A proline in a loop just ahead of a helix marked the site on the target, a bacterial tetratricopeptide repeat protein or possibly one domain of it. The binder was a nanobody. All structures were models, and computation rather than experiment decided whether each mutation strengthened, weakened or maintained binding.

Target sequence: MDPEDLADEYVRKADTLAAAKRYEEALGVYDMAVGVYPDCTEAWTGKGNVLRLQGKRREALECVESALEIGLSPVAETLRDILVDELRREGVIR

Starting nanobody, numbered sequentially rather than by an antibody scheme: QVQLVESGGGLVQAGGSLRLSCAASGSDGIFNSAGWYRQAPGKQRELVAAIYGGSTIQYADSVKGRFTLSRDNAKNTVYLQMNSLKPEDTAVYYCNVEYKGSYWGQGTQVTVSS

Predicted structure:
């Protein structure tokens, strides 16, 4: 199976786990996706989303920035802006 | 490869409603993420509503409570229900989907008159 297609299958499983609020399991499966296809933008964005839902906003921002280094993604840009705003409100960044 | 067909725009009076649809074809699977963005003349494109990470939905503050994003995975279609429309909602609305890349629709005009 093409690594990109395998990573997409992992992302779908991880998204399902995240929707069920099974966050640690979702993170593990997103990690499998980036492990087989490191340029999987959707895996990085999904991981960032779950980390944000866990309150780990700095870690989430690192994932979202990894997605944006790969390519254009309006969803990743949106999530980045949200995270930056939240971190500023908490006084963690300027 | 992936092609988006947007529909549902038009002219409506303030207080009215419209429902936008964005149907994807040419994909071999369901979208990872999808959303609606809008651009008024002379302004930058802005988020209206997006769904990502399976089920997380983010709305712009200006549309919360008035707009509802939904999707039908069986039809690879994303909807935006727009209620209580205001003249400031006037813009070209663009659908974006992310599935092995990022794809944009051609835009649909929404005009809200006083």
């Amino acid at each position: 199976m093409d690594p990109e297609d395998l990573a997409d299958e992992y992302v779908r499983k991880a998204d399902t786990l995240a929707a069920a609020k099974r966050y640690e399991e979702a993170l593990g499966v997103y990690d499998m996706a980036v492990g087989v296809y490191p340029d999987c933008t959707e895996a990085w964005t999904g991981k960032g989303n779950v980390l944000r839902l866990q309150g780990k906003r700095r870690e989430a921002l690192e994932c979202v920035e990894s997605a944006l280094e790969i390519g254009l993604s309006p969803v990743a840009e949106t999530l980045r802006d949200i995270l930056v705003d939240e971190l500023r409100r908490e006084g963690v960044i300027r | 490869q992936v092609q988006l067909v947007e529909s549902g725009g038009g002219l409506v009076q303030a207080g009215g409603s419209l429902r936008l649809s964005c149907a994807a074809s040419g994909s071999d699977g369901i979208f990872n993420s999808a959303g609606w963005y809008r651009q008024a003349p002379g302004k930058q494109r802005e988020l209206v509503a997006a769904i990502y990470g399976g089920s997380t939905i983010q709305y712009a503050d200006s549309v919360k409570g008035r707009f509802t994003l939904s999707r039908d995975n069986a039809k690879n279609t994303v909807y935006l229900q727009m209620n209580s429309l205001k003249p400031e909602d006037t813009a070209v609305y663009y659908c974006n989907v992310e599935y092995k890349g990022s794809y944009w629709g051609q835009g649909t005009q929404v005009t809200v008159s006083s």

Binder framework residues Y37, N96 and W104, or CDR3 in the case of N96, surrounded that proline, target P74. Binder S33, Y52 and E98 rested against the neighbouring target V75, while CDR3 also reached an acidic stretch of the target's first helix.

The first candidate was I30S+K100R. In CDR1, I30 had made a backbone hydrogen bond to target R12. In CDR3, K100 had formed a salt bridge with target D5, lain against D8 and bonded through its backbone to E42. The pair was predicted to improve binding and became the parent sequence. S30 had no lasting contact, while R100 kept the E42 bond and formed salt bridges with target E4, D5 and D8. Arginine's broad charged group plausibly suited this acidic cluster, although neither mutation was tested alone.

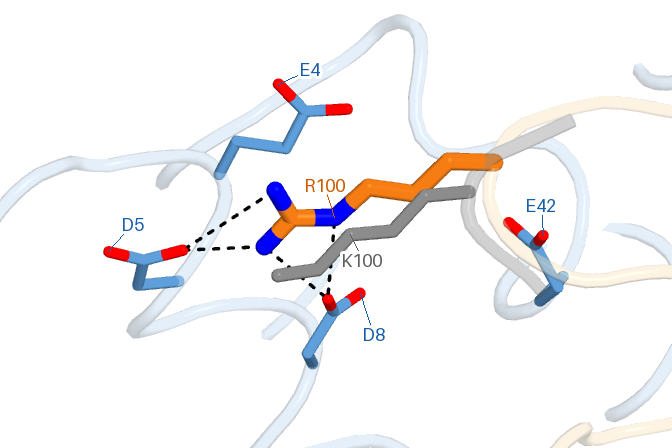
K100R near target E4, D5, D8 and E42, with the old side chain gray, the new one orange and target residues blue. Only one of the repeated predictions is pictured each time, with dashes for its possible hydrogen bonds; the description keeps to bonds found in a majority of the models.

S102R changed a CDR3 serine that only grazed target L72 and P74. The candidate ranked far worse and was dropped. It could not be placed reliably on the target, perhaps because a long, charged side chain crowded the loop around the proline.

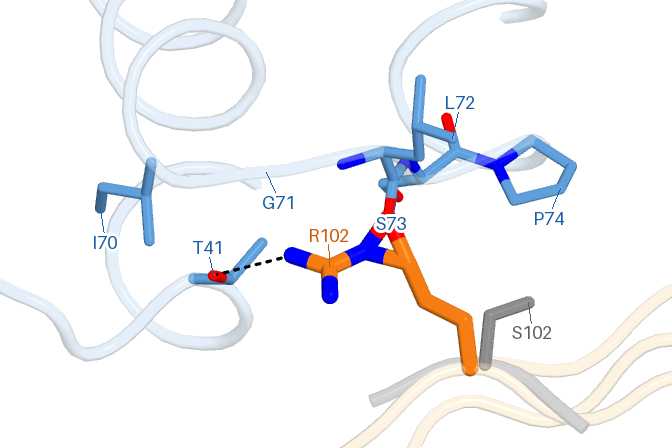
S102R beside target L72, S73 and P74.

G54D added a carboxylate in CDR2, where glycine had made only slight contact with target D15. The modelled interface improved greatly, and this became the parent sequence. D54 lay against target A18 and hydrogen-bonded to N49, while binder T56 lost its own bond to N49. Binder Y52 gained contact with target T45 and a hydrogen bond to the V75 backbone. The aspartate appeared to anchor the loop and seat the tyrosine more fully.

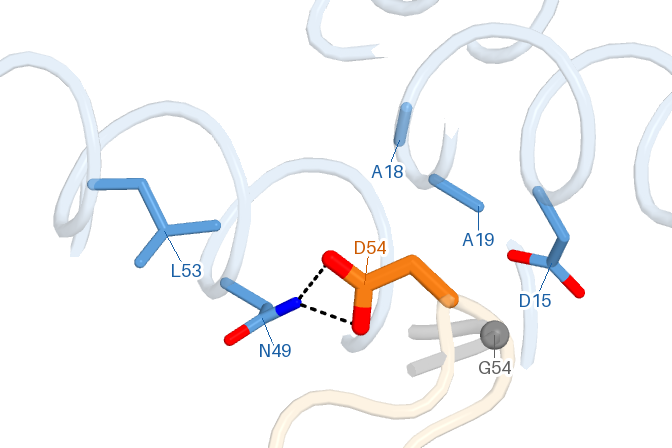
G54D among target D15, A18, A19, N49 and L53.

S33E replaced the small CDR1 residue resting on target V75. It was expected to hurt binding badly and was not kept. No dependable pose emerged, suggesting that a longer, charged side chain fitted poorly against the valine.

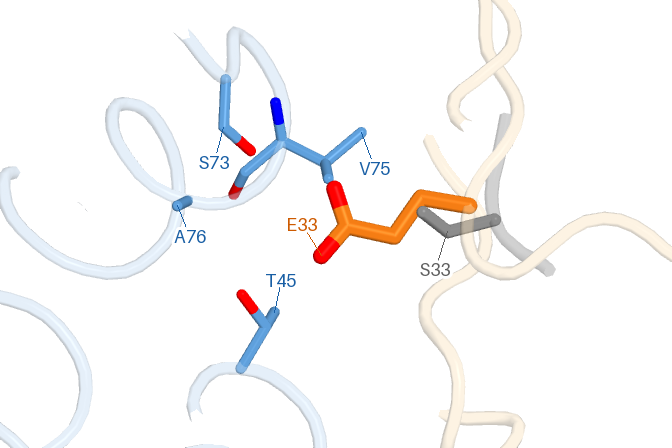
S33E overlaid on the parent's pose, near target T45, S73 and V75.

D54A removed the carboxylate from the residue touching target A18 and bonding to N49. The modelled interface deteriorated sharply, so D54 stayed. Alanine merely brushed target A19. Binder Y52 exchanged its contacts with target L79 and the V75 backbone for others with D15 and E42, and binder Y37 lost its bond to target T78. A methyl group apparently could not hold CDR2 as aspartate did.

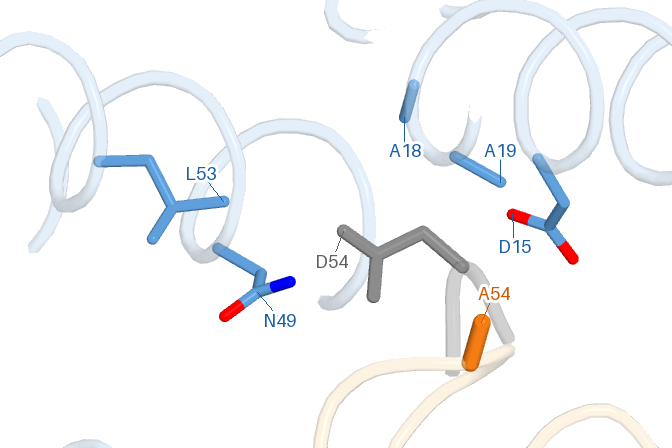
D54A with target D15, A18, A19, N49 and L53.

T56S trimmed a CDR2 threonine that now lay only loosely against target N49 and L53. It was predicted to be tolerated, with no real gain, and the parent sequence was retained. S56 hydrogen-bonded to target N49, but the bond may have added little with binder D54 already serving that residue.

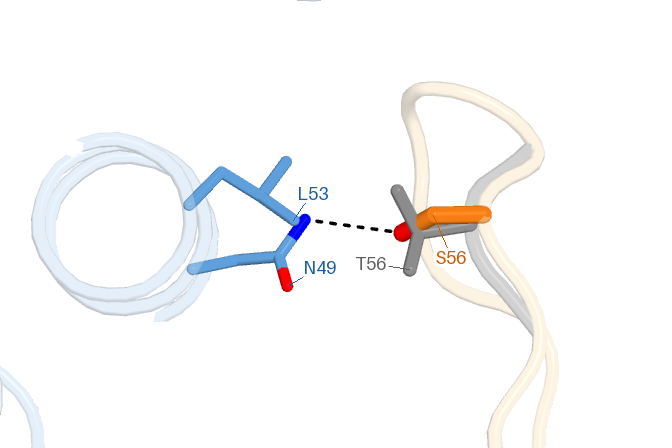
T56S beside target N49 and L53.

Y52G+G53I altered adjacent CDR2 positions. Y52 had covered target T45, N49, V75 and L79 and bonded to the V75 backbone, while G53 had skimmed D15. The pair was predicted to be highly damaging and was discarded. The model offered no trustworthy pose. Loss of the ring, crowding by isoleucine or both could have been responsible.

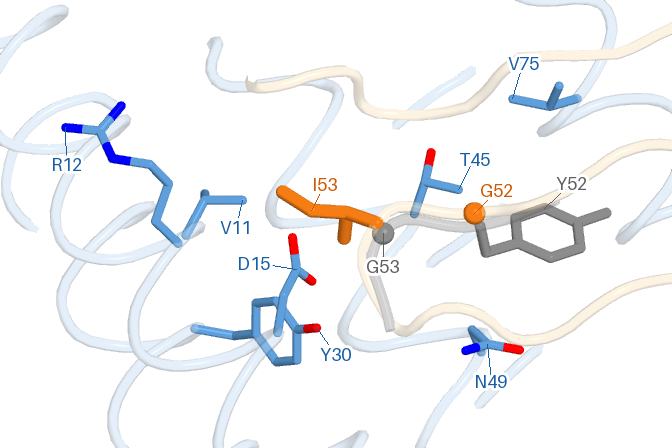
Y52G+G53I overlaid on the parent's pose, near target D15, T45, N49 and V75.

Y52I put an aliphatic side chain in place of the same tyrosine, which spanned target T45 to L79. It ranked far worse than the parent sequence. I52 still touched target N49, V75 and L79, but lacked the T45 contact and the backbone bond. Binder D54 lost target A18 and N49 to binder S55 and T56, respectively, and binder N32 lost a hydrogen bond to target D15. Hydrophobicity alone seemed no substitute for tyrosine's reach and hydroxyl.

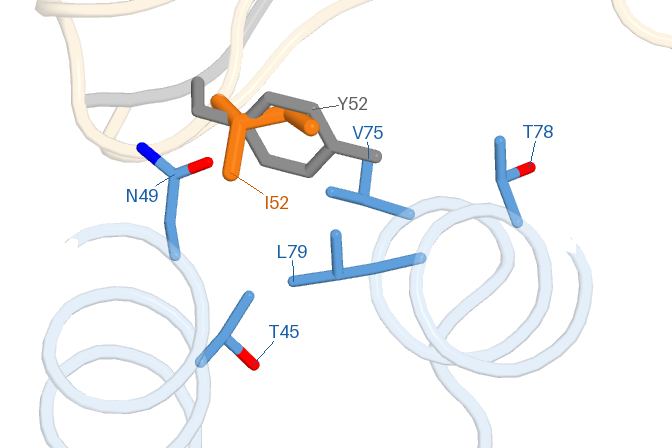
Y52I against target T45, N49, V75, T78 and L79.

S33W placed a large ring where serine had met target V75. It was predicted to impair binding severely and was rejected. W33 touched target V75 and T78, but the nanobody shifted. Despite new contacts elsewhere, binder N32 left target E42, binder Y52 left target T45, and binder Y37 lost its bond to the target P74 backbone. The ring probably needed more room than the original pose allowed.

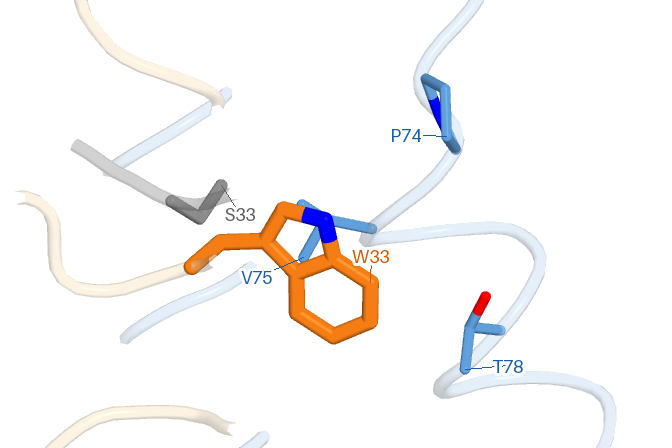
S33W next to target P74, V75 and T78.

N32D+S33N changed CDR1, where N32 had bonded to target D15 and rested on E42, and S33 had touched V75. The candidate ranked far worse and was set aside. Its placement was uncertain. Aspartate may have been repelled by the acidic target residues, or asparagine may have been too large at position 33.

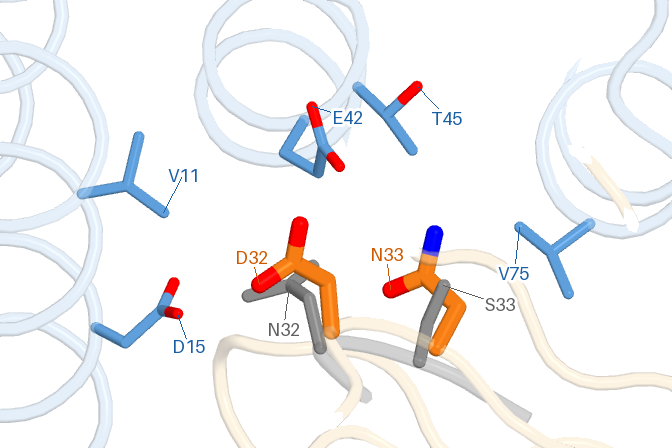
N32D+S33N overlaid on the parent's pose, near target D15, E42 and V75.

G53E+N96L replaced the CDR2 glycine grazing target D15 and the CDR3 asparagine lying on target P74. The pair was expected to hurt binding greatly, leaving the parent sequence unchanged. No convincing complex was obtained. Glutamate would have brought bulk and negative charge close to target D15, but its effect could not be separated from the leucine's.

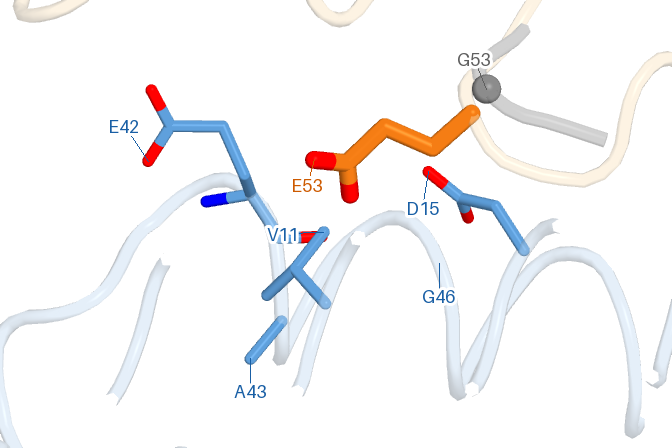
G53E overlaid on the parent's pose, near target V11, D15 and E42.

Q58V shortened a CDR2 glutamine lying against target I82. It was predicted to be advantageous and became the parent sequence. V58 touched the same isoleucine, so the contacts alone did not explain the gain. A compact, nonpolar side chain may simply have matched that hydrophobic partner better.

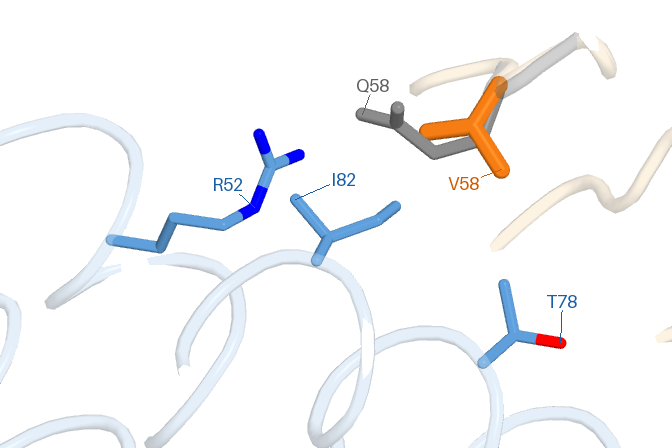
Q58V near target R52, T78 and I82.

G53R introduced a positive charge at the glycine that skimmed target D15. It was predicted to be strongly damaging and was not adopted. Despite the acid nearby, no reliable pose was found. Hydrophobic, acidic and basic replacements had all fared poorly here, though only arginine was tested alone. This suggested a need for glycine's small size or backbone flexibility.

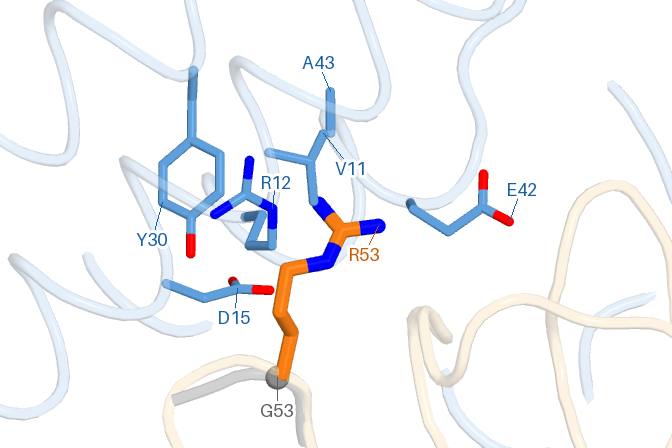
G53R overlaid on the parent's pose, near target V11, R12, D15 and E42.

N32V+Y99T replaced the CDR1 asparagine contacting target D15 and E42, and a CDR3 tyrosine only lightly touching target D8 and E42. The candidate ranked about level with the parent sequence, which stayed. V32 kept target E42 but not the D15 bond, T99 grazed E42, and binder E98 gained a bond to the target V75 backbone. Neither original side chain seemed essential, although opposing effects could have cancelled.

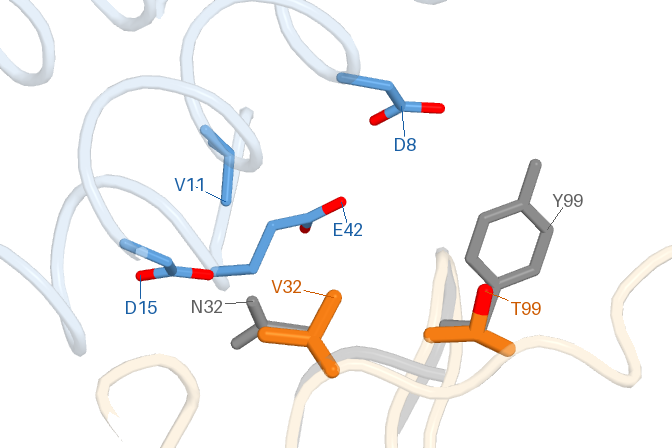
N32V+Y99T with target D8, V11, D15 and E42.

A34P+Y52L changed a CDR1 alanine at the edge of target V75 and the tyrosine covering target T45, N49, V75 and L79. The modelled interface deteriorated, and the pair was dropped. P34 made no persistent contact, and L52 only brushed target N49, R52, V75 and L79. Binder E98 gained a bond to the target V75 backbone, but binder Y37 lost its bonds to target P74 and T78, and binder N32 its bond to target D15. Leucine probably filled the tyrosine's place poorly, though proline may also have disturbed the backbone.

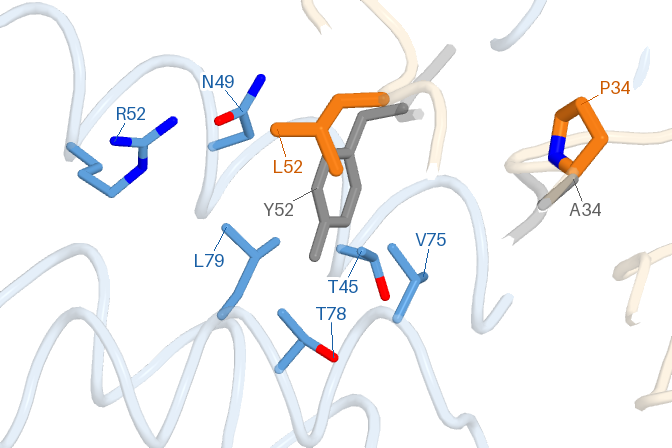
A34P+Y52L near target N49, R52, V75 and L79.

E98I replaced the CDR3 glutamate that hydrogen-bonded to target S73 and lay against S73 and V75. It was predicted to impair binding heavily, so E98 remained. The pose became uncertain, possibly because a branched hydrocarbon could not satisfy the polar groups at the start of that target helix.

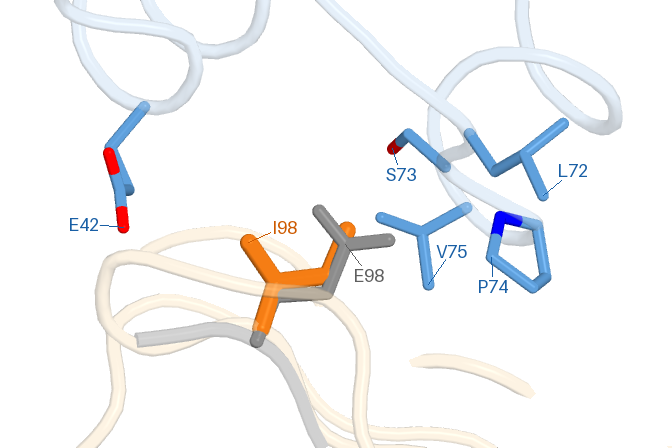
E98I overlaid on the parent's pose, near target S73, P74 and V75.

S33T+E98P altered the serine on target V75 and the glutamate bonded to target S73. The candidate ranked worse and was not carried forward. T33 kept target V75, while P98 touched target E42 and V75 without bonding to S73. Some contacts formed elsewhere, but binder N32 and R100 lost theirs with target E42. The missing S73 bond was a plausible cost, although threonine's added bulk could have contributed.

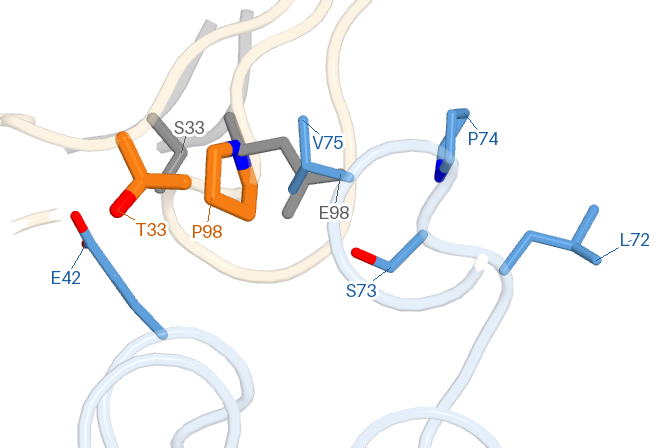
S33T+E98P near target E42, S73, P74 and V75.

N96R lengthened the CDR3 residue resting on target P74. It was expected to hurt binding substantially and was discarded. The model could not settle on a pose, perhaps because arginine did not fit between the proline and the surrounding binder residues.

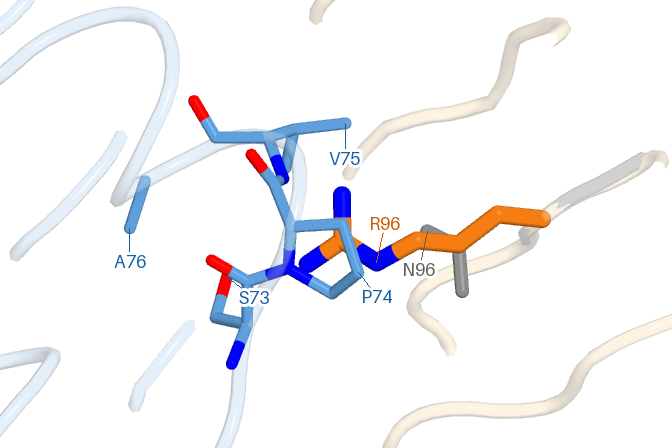
N96R overlaid on the parent's pose, near target S73, P74, V75 and A76.

The best design carried I30S+G54D+Q58V+K100R. It ranked far better than the starting nanobody, and its interface was predicted with confidence.

Final sequence: QVQLVESGGGLVQAGGSLRLSCAASGSDGSFNSAGWYRQAPGKQRELVAAIYGDSTIVYADSVKGRFTLSRDNAKNTVYLQMNSLKPEDTAVYYCNVEYRGSYWGQGTQVTVSS

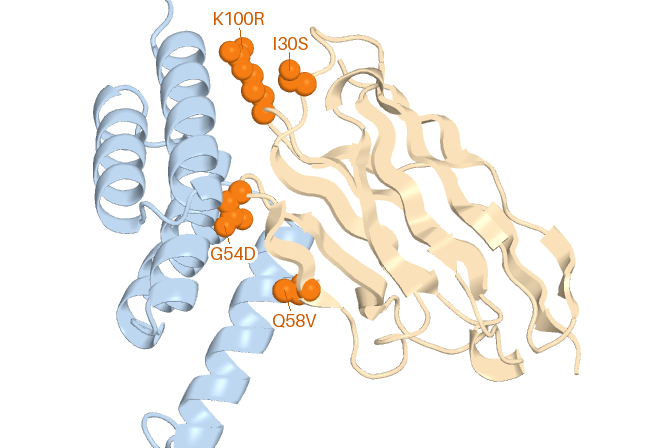
The final complex, with the target pale blue, the binder pale orange and side chains that differ from the start shown as orange spheres.

For this target, the predictions favored a close fit around its P74 and V75. On the binder, that meant a small serine at 33, asparagine at 96 and glutamate at 98 to bond with target S73. Framework Y37, L47 and W104 supported the fit at target P74 and T78 but were never varied. In CDR2, the models preferred tyrosine at 52, glycine at 53, aspartate at 54 for target N49, and valine at 58 against target I82. Arginine at 100 appeared to suit the target's E4, D5 and D8, though it was only tested together with I30S. Binder positions 32, 56 and 99 accepted some uncharged replacements without gain. The predictions argued against bulky side chains at 33 and 53, arginine at 96 or 102, and nonpolar substitutes for the hydrogen-bonding side chains at 52, 54 and 98.